Side-chain edits in a minibinder against bacterial ribose-5-phosphate isomerase

The site on bacterial ribose-5-phosphate isomerase posed a problem of mixed chemistry. Acidic and basic side chains lay close together among aromatic rings on a helix and its neighbouring loops, so a binder had to cover nonpolar surface while satisfying nearby polar groups. All structures and outcomes below were predicted by computer, and none was checked in the laboratory.

Target sequence: MILYIGADHRGYHLKDKLKAWIQERGHEVVDCGNMMYDSNDDFPDFSFAVADKVAADPGSRGIVICGSGGGVSIAANKVKGIRCAAAVHVADVKHNRQNNDVNVLALSADFTDYDEAKELVEAFIEMEFEGEERCVRRLNKIAKRDR

Starting binder, 94 residues: HLSDDDLDRVRRRFRAYDELFDQIDRLGGVAGNRLAPELYQIEQAYSAGNPEIAEYRQERREARQAARYGNRSGSPPMTEAEIAARIRELRAQQ

This is the structural model for those sequences.
């Protein structure tokens, strides 16, 4: 699976460690930035970069990281075709994959350590959208609001 | 060009950075997400303006990423406060 990953300075360290781990697990990871630590960077730049790649690459998924996870989630969801959810519990990740076809995971570097992040990302990679008719209907309603 | 003495000094400095990154990884929790940026900052500042040091910094970063599981040193674990204090000491030397 191809994963696009991006983070601002607050998520830079967590991104750096997750990249190595994802590659070790046999997935392709594409780093959408920041490529260096820069305390003056802004999270929307990296959230948009990830979201644009995911939207253009069917079957791919994205990971976006900032301090709270909220900002990158807001920015990613402005991109047509993106369903981004922030998560701190594996159960939330599984539910959003299975029922909401979430294609971008938002992580909080303030509240998520490396071991926790690995569990969330593993669940995000492994879980499939179930495709139940009621879930598809709801997603189509959301998609009608996309620009 | 860096002299042999200068290269030895650079290697000693990066050995200290590598040890602290390992200690941050061993510490666990979200503290590492806050502490590692401080090391990135002093590492970048130390490398600034010298391409040979900047190249060595990149080599060390790649080596740390490659050493994923097997090289946790025999050094005693440090607390968050001890790691922070050591970072401040290194910053003051620059």
């Amino acid at each position: 699976m191809i994963l696009y990953i991006g983070a601002d300075h607050r998520g830079y360290h967590l991104k750096d460690k997750l990249k190595a781990w994802i590659q070790e697990r046999g997935h392709e990871v594409v780093d959408c930035g920041n490529m260096m630590y820069d305390s003056n960077d802004d999270f929307p730049d990296f959230s948009f970069a990830v979201a644009d790649k995911v939207a253009a690459d069917p079957g791919s998924r994205g990971i976006v990281i900032c301090g709270s996870g909220g900002g990158v989630s807001i920015a990613a969801n402005k991109v047509k075709g993106i369903r981004c959810a922030a998560a701190v519990h594996v159960a939330d990740v599984k539910h959003n994959r299975q029922n909401n076809d979430v294609n971008v995971l938002a992580l909080s570097a303030d509240f998520t350590d490396y071991d926790e992040a690995k569990e969330l990302v593993e669940a995000f990679i492994e879980m499939e959208f179930e495709g139940e008719e009621r879930c598809v209907r709801r997603l189509n309603k959301i998609a009608k609001r996309d620009r | 060009h860096l002299s042999d003495d200068d290269l030895d000094r650079v290697r000693r400095r990066f050995r200290a950075y590598d040890e602290l990154f390992d200690q941050i990884d061993r510490l666990g929790g979200v503290a590492g997400n806050r502490l590692a940026p401080e090391l990135y900052q002093i590492e970048q500042a130390y490398s600034a303006g010298n391409p040979e040091i900047a190249e060595y910094r990149q080599e060390r970063r790649e080596a740390r990423q490659a050493a994923r599981y097997g090289n946790r040193s025999g050094s005693p674990p440090m607390t968050e406060a001890e790691i922070a204090a050591r970072i401040r000491e290194l910053r003051a030397q620059q």

The starting binder's second helix supplied most contacts, reaching target His13, Tyr37 and the loop from Ala109 to Asp113. Its first and third helices formed salt bridges with target Lys17 and Asp16, respectively. Every edit was made in the binder, and each design was compared with the baseline, the best design up to that point.

The first design, p.Val30His with p.Tyr40Leu, scored far below the baseline and had no reliably predicted binding mode. Binder Val30 had rested against target residues Asp110 to Asp113, while binder Tyr40 lay against target Tyr12, His13 and Tyr37 and hydrogen-bonded to His13. Histidine added bulk and polarity, and leucine lacked both ring and hydroxyl; either could have been responsible.

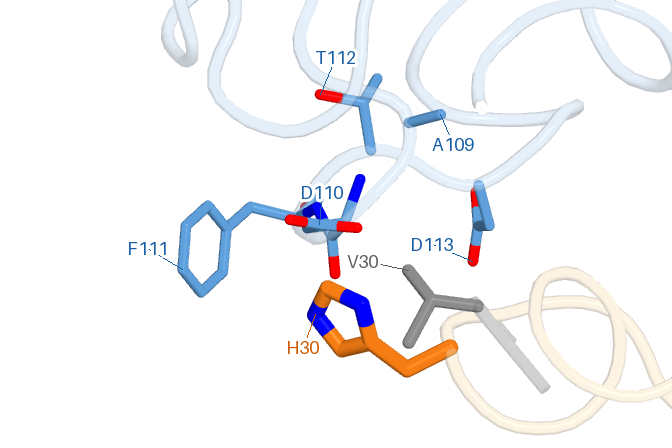
The p.Val30His edit overlaid on the baseline pose near target Ala109 to Asp113, with the old side chain gray, the new one orange and target residues blue. Throughout, dashed lines are the polar contacts of just the one model drawn; the description keeps to bonds found in a majority of the models.

Combining p.Asn33Asp, p.Gln44Arg and p.Gln65Ile also scored far below the baseline, leaving the binder's placement uncertain. Binder Asn33 had hydrogen-bonded to the backbone of target Ala109 and Thr112, Gln44 to that of target Tyr37, and Gln65 to target Asp16. Aspartate and isoleucine lack an amide's donor hydrogens, which may have mattered.

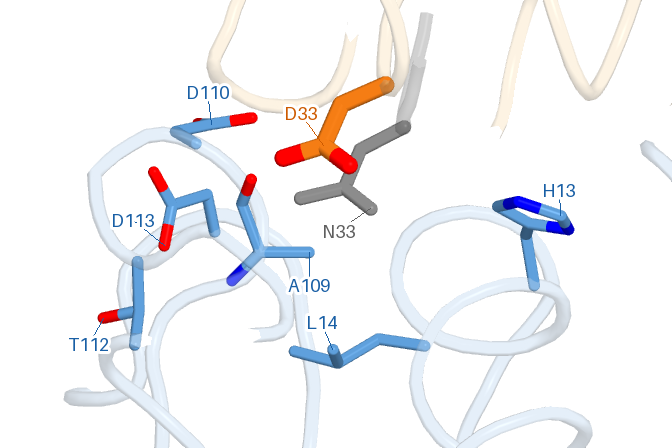
The p.Asn33Asp edit overlaid near target Ala109, Asp110 and Thr112.

On its own, p.Asn33Met scored far below the baseline. No credible complex emerged. Methionine could not replace binder Asn33's hydrogen bonds to the target backbone, suggesting that this position needed a compact polar group.

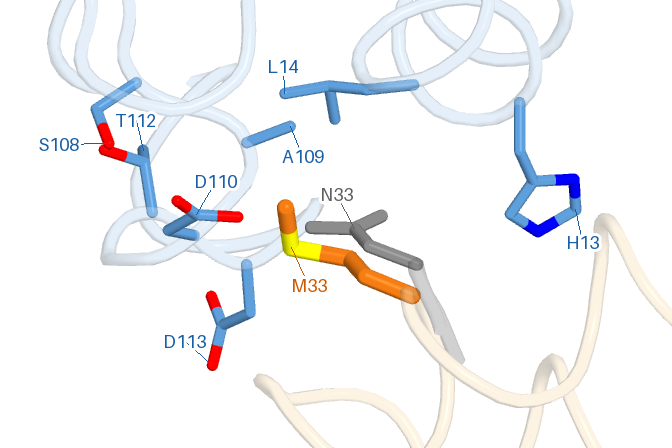
The p.Asn33Met edit overlaid near target Leu14, Ala109 and Thr112.

The p.Gln44Glu design scored above the baseline and replaced it. Binder residue 44 lost its backbone hydrogen bond to target Tyr37 and brought a negative charge near target Asp38, so its own contacts did not explain the gain. Elsewhere, binder Asp25 gained a hydrogen bond to target His13 and packing against Lys17, perhaps through a small shift in pose.

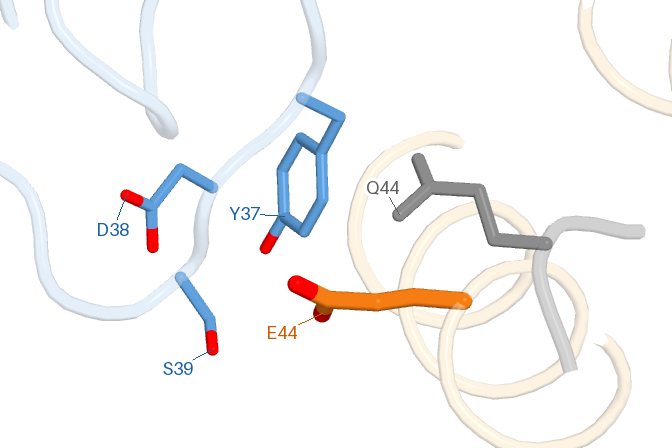
The p.Gln44Glu edit beside target Tyr37, Asp38 and Ser39.

With p.Pro37Asn and p.Glu44Lys, the design scored far below the baseline and could not be positioned with confidence. Binder Pro37 had leaned on target Tyr37. Lysine might have been expected to complement target Asp38, but any such benefit did not rescue the pair.

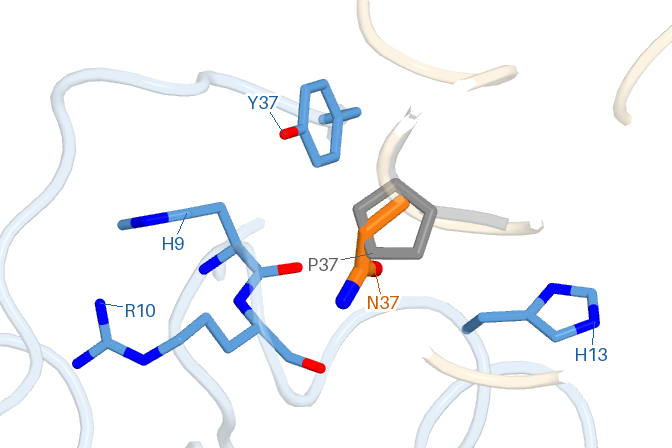
The p.Pro37Asn edit overlaid near target Arg10, His13 and Tyr37.

The edits p.Asp25Glu, p.Arg57Ala and p.Arg61Asn together scored far below the baseline, with no dependable pose. Binder Asp25 had engaged target His13 and Lys17, and binder Arg61 had engaged target Tyr12 and Asp16, whereas Arg57 only grazed the target. Lengthening one salt-bridge partner while removing another may have loosened two helices at once.

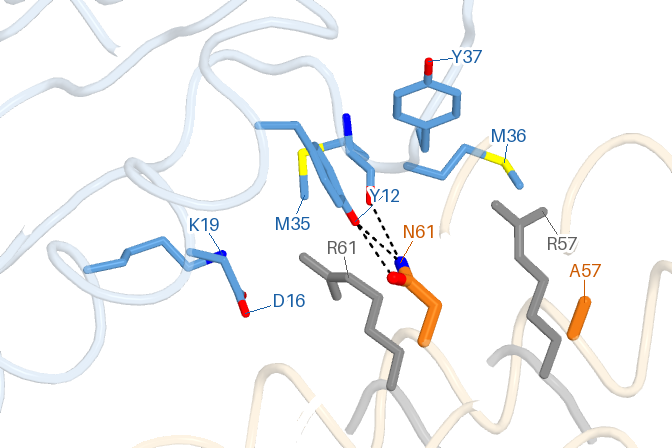
The p.Arg61Asn and p.Arg57Ala edits near target Tyr12, Asp16, Met36 and Tyr37.

The p.Arg68Asn design scored about level with the baseline and was not kept. Neither side chain at this binder loop position touched the target consistently.

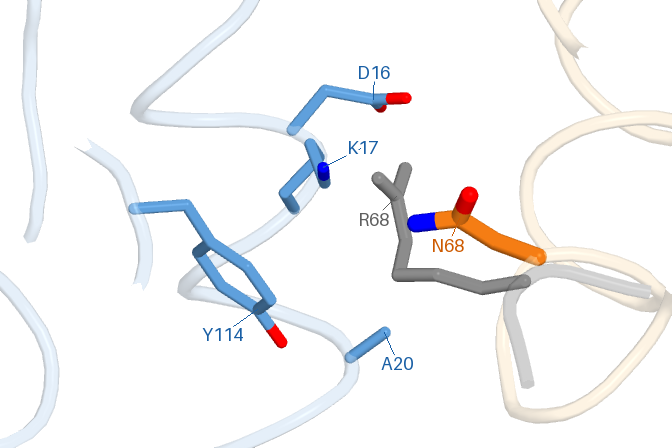
The p.Arg68Asn edit near target Asp16, Lys17 and Ala20.

Pairing p.Asp25Gly with p.Gly29Trp scored far below the baseline and left the binding mode unresolved. Glycine removed binder Asp25's salt bridge to target Lys17 and is a poor helix former. Tryptophan put a large ring where binder loop residue Gly29 had just brushed target Asp113, so crowding was also plausible.

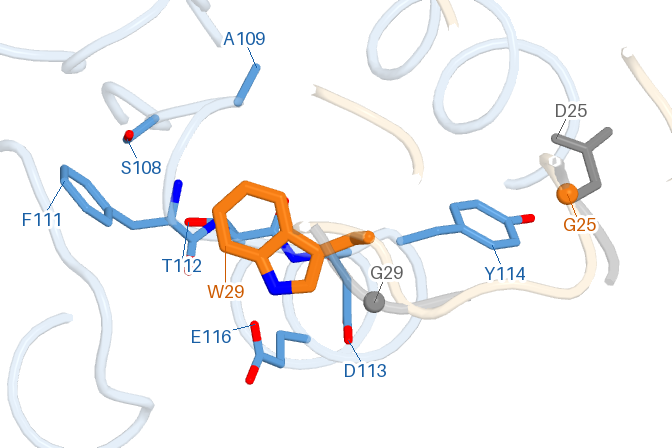
The p.Asp25Gly and p.Gly29Trp edits overlaid near target Thr112, Asp113 and Tyr114.

A design with p.Pro37Gln and p.Gln41Glu scored above the baseline, and both edits were carried forward. Both binder positions still packed against target Tyr37, and Glu41 added a hydrogen bond to it. Binder Glu44 now bonded to the backbone of target Ser39, although binder Arg61 lost its salt bridge to target Asp16. A better grip on the target's Tyr37 loop was a likely explanation, but neither edit was isolated.

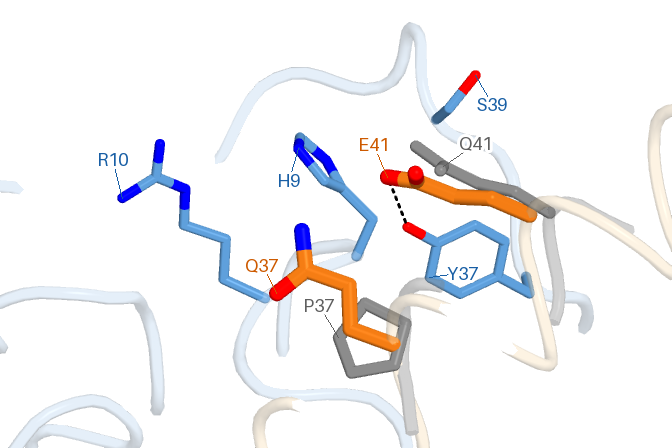
The p.Pro37Gln and p.Gln41Glu edits near target Arg10, Tyr37 and Ser39.

The single edit p.Ala36Tyr scored far below the baseline, and the binder found no clear position. Its Ala36 had sat against target His13, in a space that probably fitted a methyl group but not an aromatic ring.

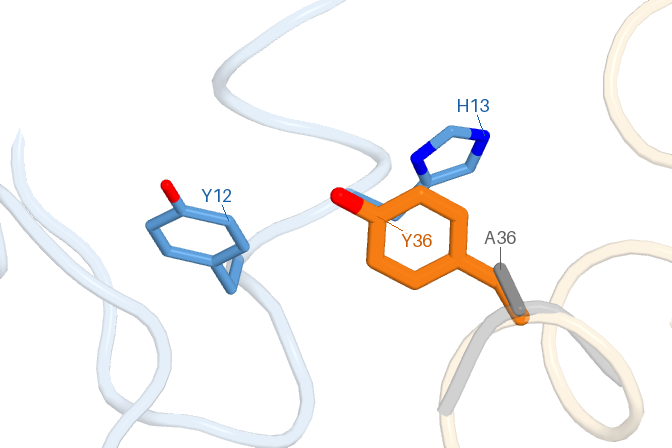
The p.Ala36Tyr edit overlaid near target Tyr12 and His13.

Introducing p.Tyr40Trp and p.Arg68Val likewise scored far below the baseline, without a trustworthy complex. Binder Arg68 had by then come to touch target Ala20. Given its earlier tolerance of asparagine, the likelier cause was tryptophan, which enlarged binder residue 40 and removed its hydroxyl amid target Tyr12, His13 and Tyr37.

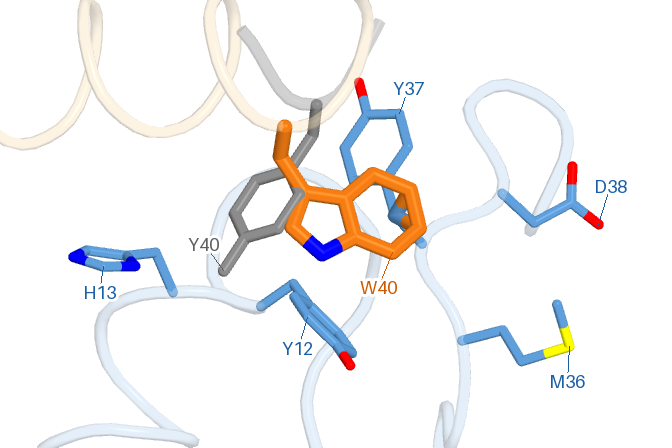
The p.Tyr40Trp edit near target Tyr12, His13 and Tyr37.

Together, p.Val30Tyr, p.Gln37Tyr and p.Gln65Ser scored far below the baseline and gave an uncertain pose. The two rings may have crowded binder positions that already touched the target, at Phe111 to Asp113 and at Tyr37. Serine may also have been too short to keep binder Gln65's bond to target Asp16.

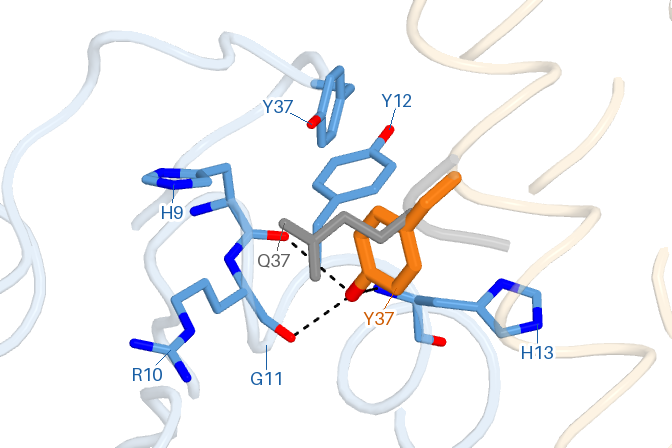
The p.Gln37Tyr edit near target Arg10, His13 and Tyr37.

The p.Arg68Tyr design scored above the baseline and succeeded it. Binder residue 68 gave up its contact with target Ala20 and formed no stable replacement, while binder Arg61 recovered its salt bridge to target Asp16. Any benefit therefore appeared indirect.

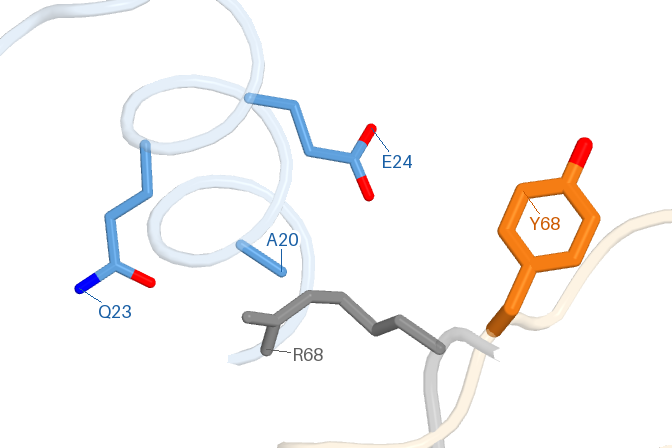
The p.Arg68Tyr edit near target Ala20, Gln23 and Glu24.

The combination of p.Arg61Glu, p.Gln65Arg and p.Tyr69Gly scored above the baseline, and all three edits were retained. Binder Arg61 had paired with target Asp16 but lay near the like charges of Lys15 and Lys19. Binder Glu61 kept the hydrogen bond to target Tyr12, though it now neighboured the acidic Asp16. Binder Arg65 took over the salt bridge, turning Gln65's neutral bond into a charged one, and also bonded to target Tyr12 while lying near Lys19. Binder Tyr69 had already lost its contact with target Glu24, which glycine only skimmed. Relocating the positive charge may have suited this patch, although the contributions could not be separated.

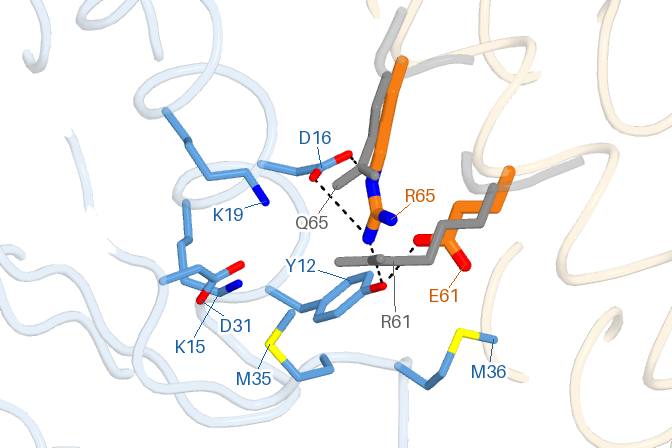
The p.Arg61Glu and p.Gln65Arg edits near target Tyr12, Lys15, Asp16 and Lys19.

With p.Val30Asn, p.Glu44Asn and p.Arg57Phe, the design scored far below the baseline. Binder residue 30 traded broad packing for a backbone hydrogen bond to target Asp110, and binder residue 44 exchanged its bonds to target Ser39 for one to the Tyr37 backbone. Binder residue 57 lost its hold on target Met36 and Tyr37, and binder Asn33 and Arg65 also lost contacts. The new hydrogen bonds apparently did not compensate.

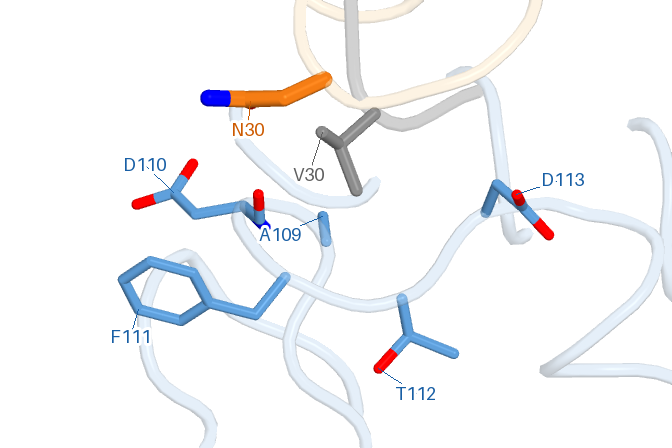
The p.Val30Asn edit beside target Ala109 to Asp113.

The conservative pair p.Asn33Gln and p.Tyr40Phe scored far below the baseline. Binder Gln33 kept the backbone bonds to target Ala109 and Thr112 and added one to Tyr114. Binder Phe40 preserved the aromatic packing but lost the hydrogen bond to target His13. Either the missing hydroxyl or strain from the longer amide could have accounted for the drop.

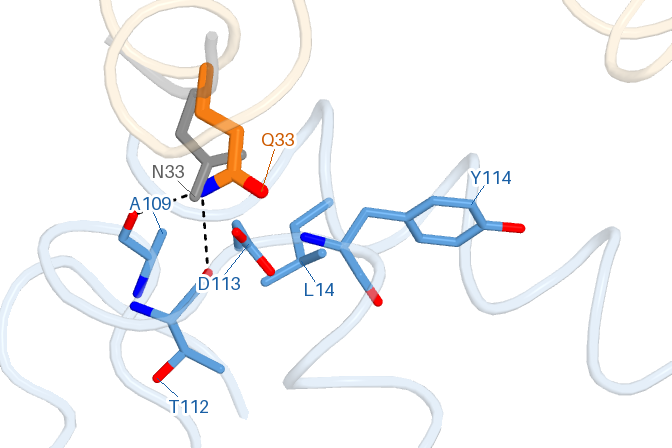
The p.Asn33Gln edit near target Ala109, Thr112 and Tyr114.

The p.Glu55Arg design scored much the same as the baseline and was set aside. This position on the binder's third helix made no lasting target contact with either charge.

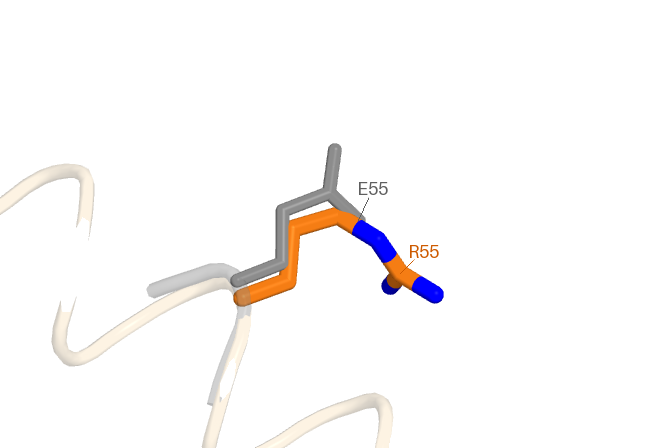
The p.Glu55Arg edit, with no target residue close enough to be drawn.

The best design thus carried p.Pro37Gln, p.Gln41Glu, p.Gln44Glu, p.Arg61Glu, p.Gln65Arg, p.Arg68Tyr and p.Tyr69Gly. It scored far above the starting binder and had a confidently predicted interface, in which binder Tyr68 now hydrogen-bonded to target Asp16 and lay against Lys17 and Ala20.

Final sequence: HLSDDDLDRVRRRFRAYDELFDQIDRLGGVAGNRLAQELYEIEEAYSAGNPEIAEYRQEREEARRAAYGGNRSGSPPMTEAEIAARIRELRAQQ

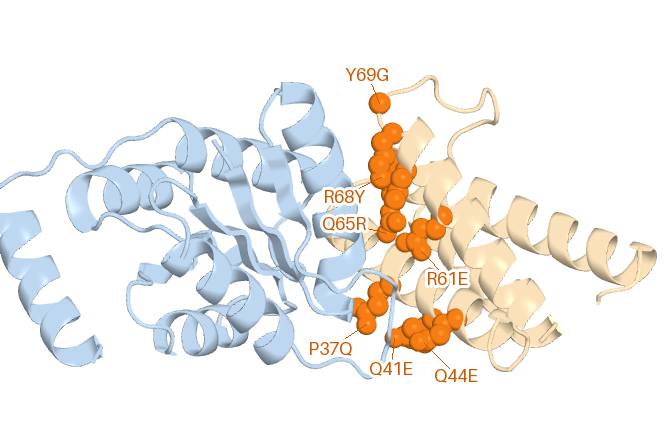
The whole final complex, with the target pale blue, the binder pale orange and side chains that differ from the start as orange spheres.

Overall, the predictions favored a close-fitting core on the binder's second helix: a compact nonpolar Val30 against target Asp110 to Asp113, a short Asn33 amide for the target loop backbone, a small Ala36 against target His13, and Tyr40 offering both ring and hydroxyl to the target's Tyr12, His13 and Tyr37 cluster. Around this core, they favored binder Asp25 opposite target Lys17, and the polar binder residues Gln37, Glu41, Glu44 and Arg57 along the target loop from Met36 to Ser39. Binder Glu61, Arg65 and Tyr68 together served target Tyr12 and Asp16.

The predictions disfavored a large ring at binder position 36 and methionine at 33. Less certainly, because those edits came in groups, they disfavored replacing binder Asp25, Val30 or Tyr40. Nearby like charges were not in themselves something to avoid, since the best design retained several at positions that also formed hydrogen bonds.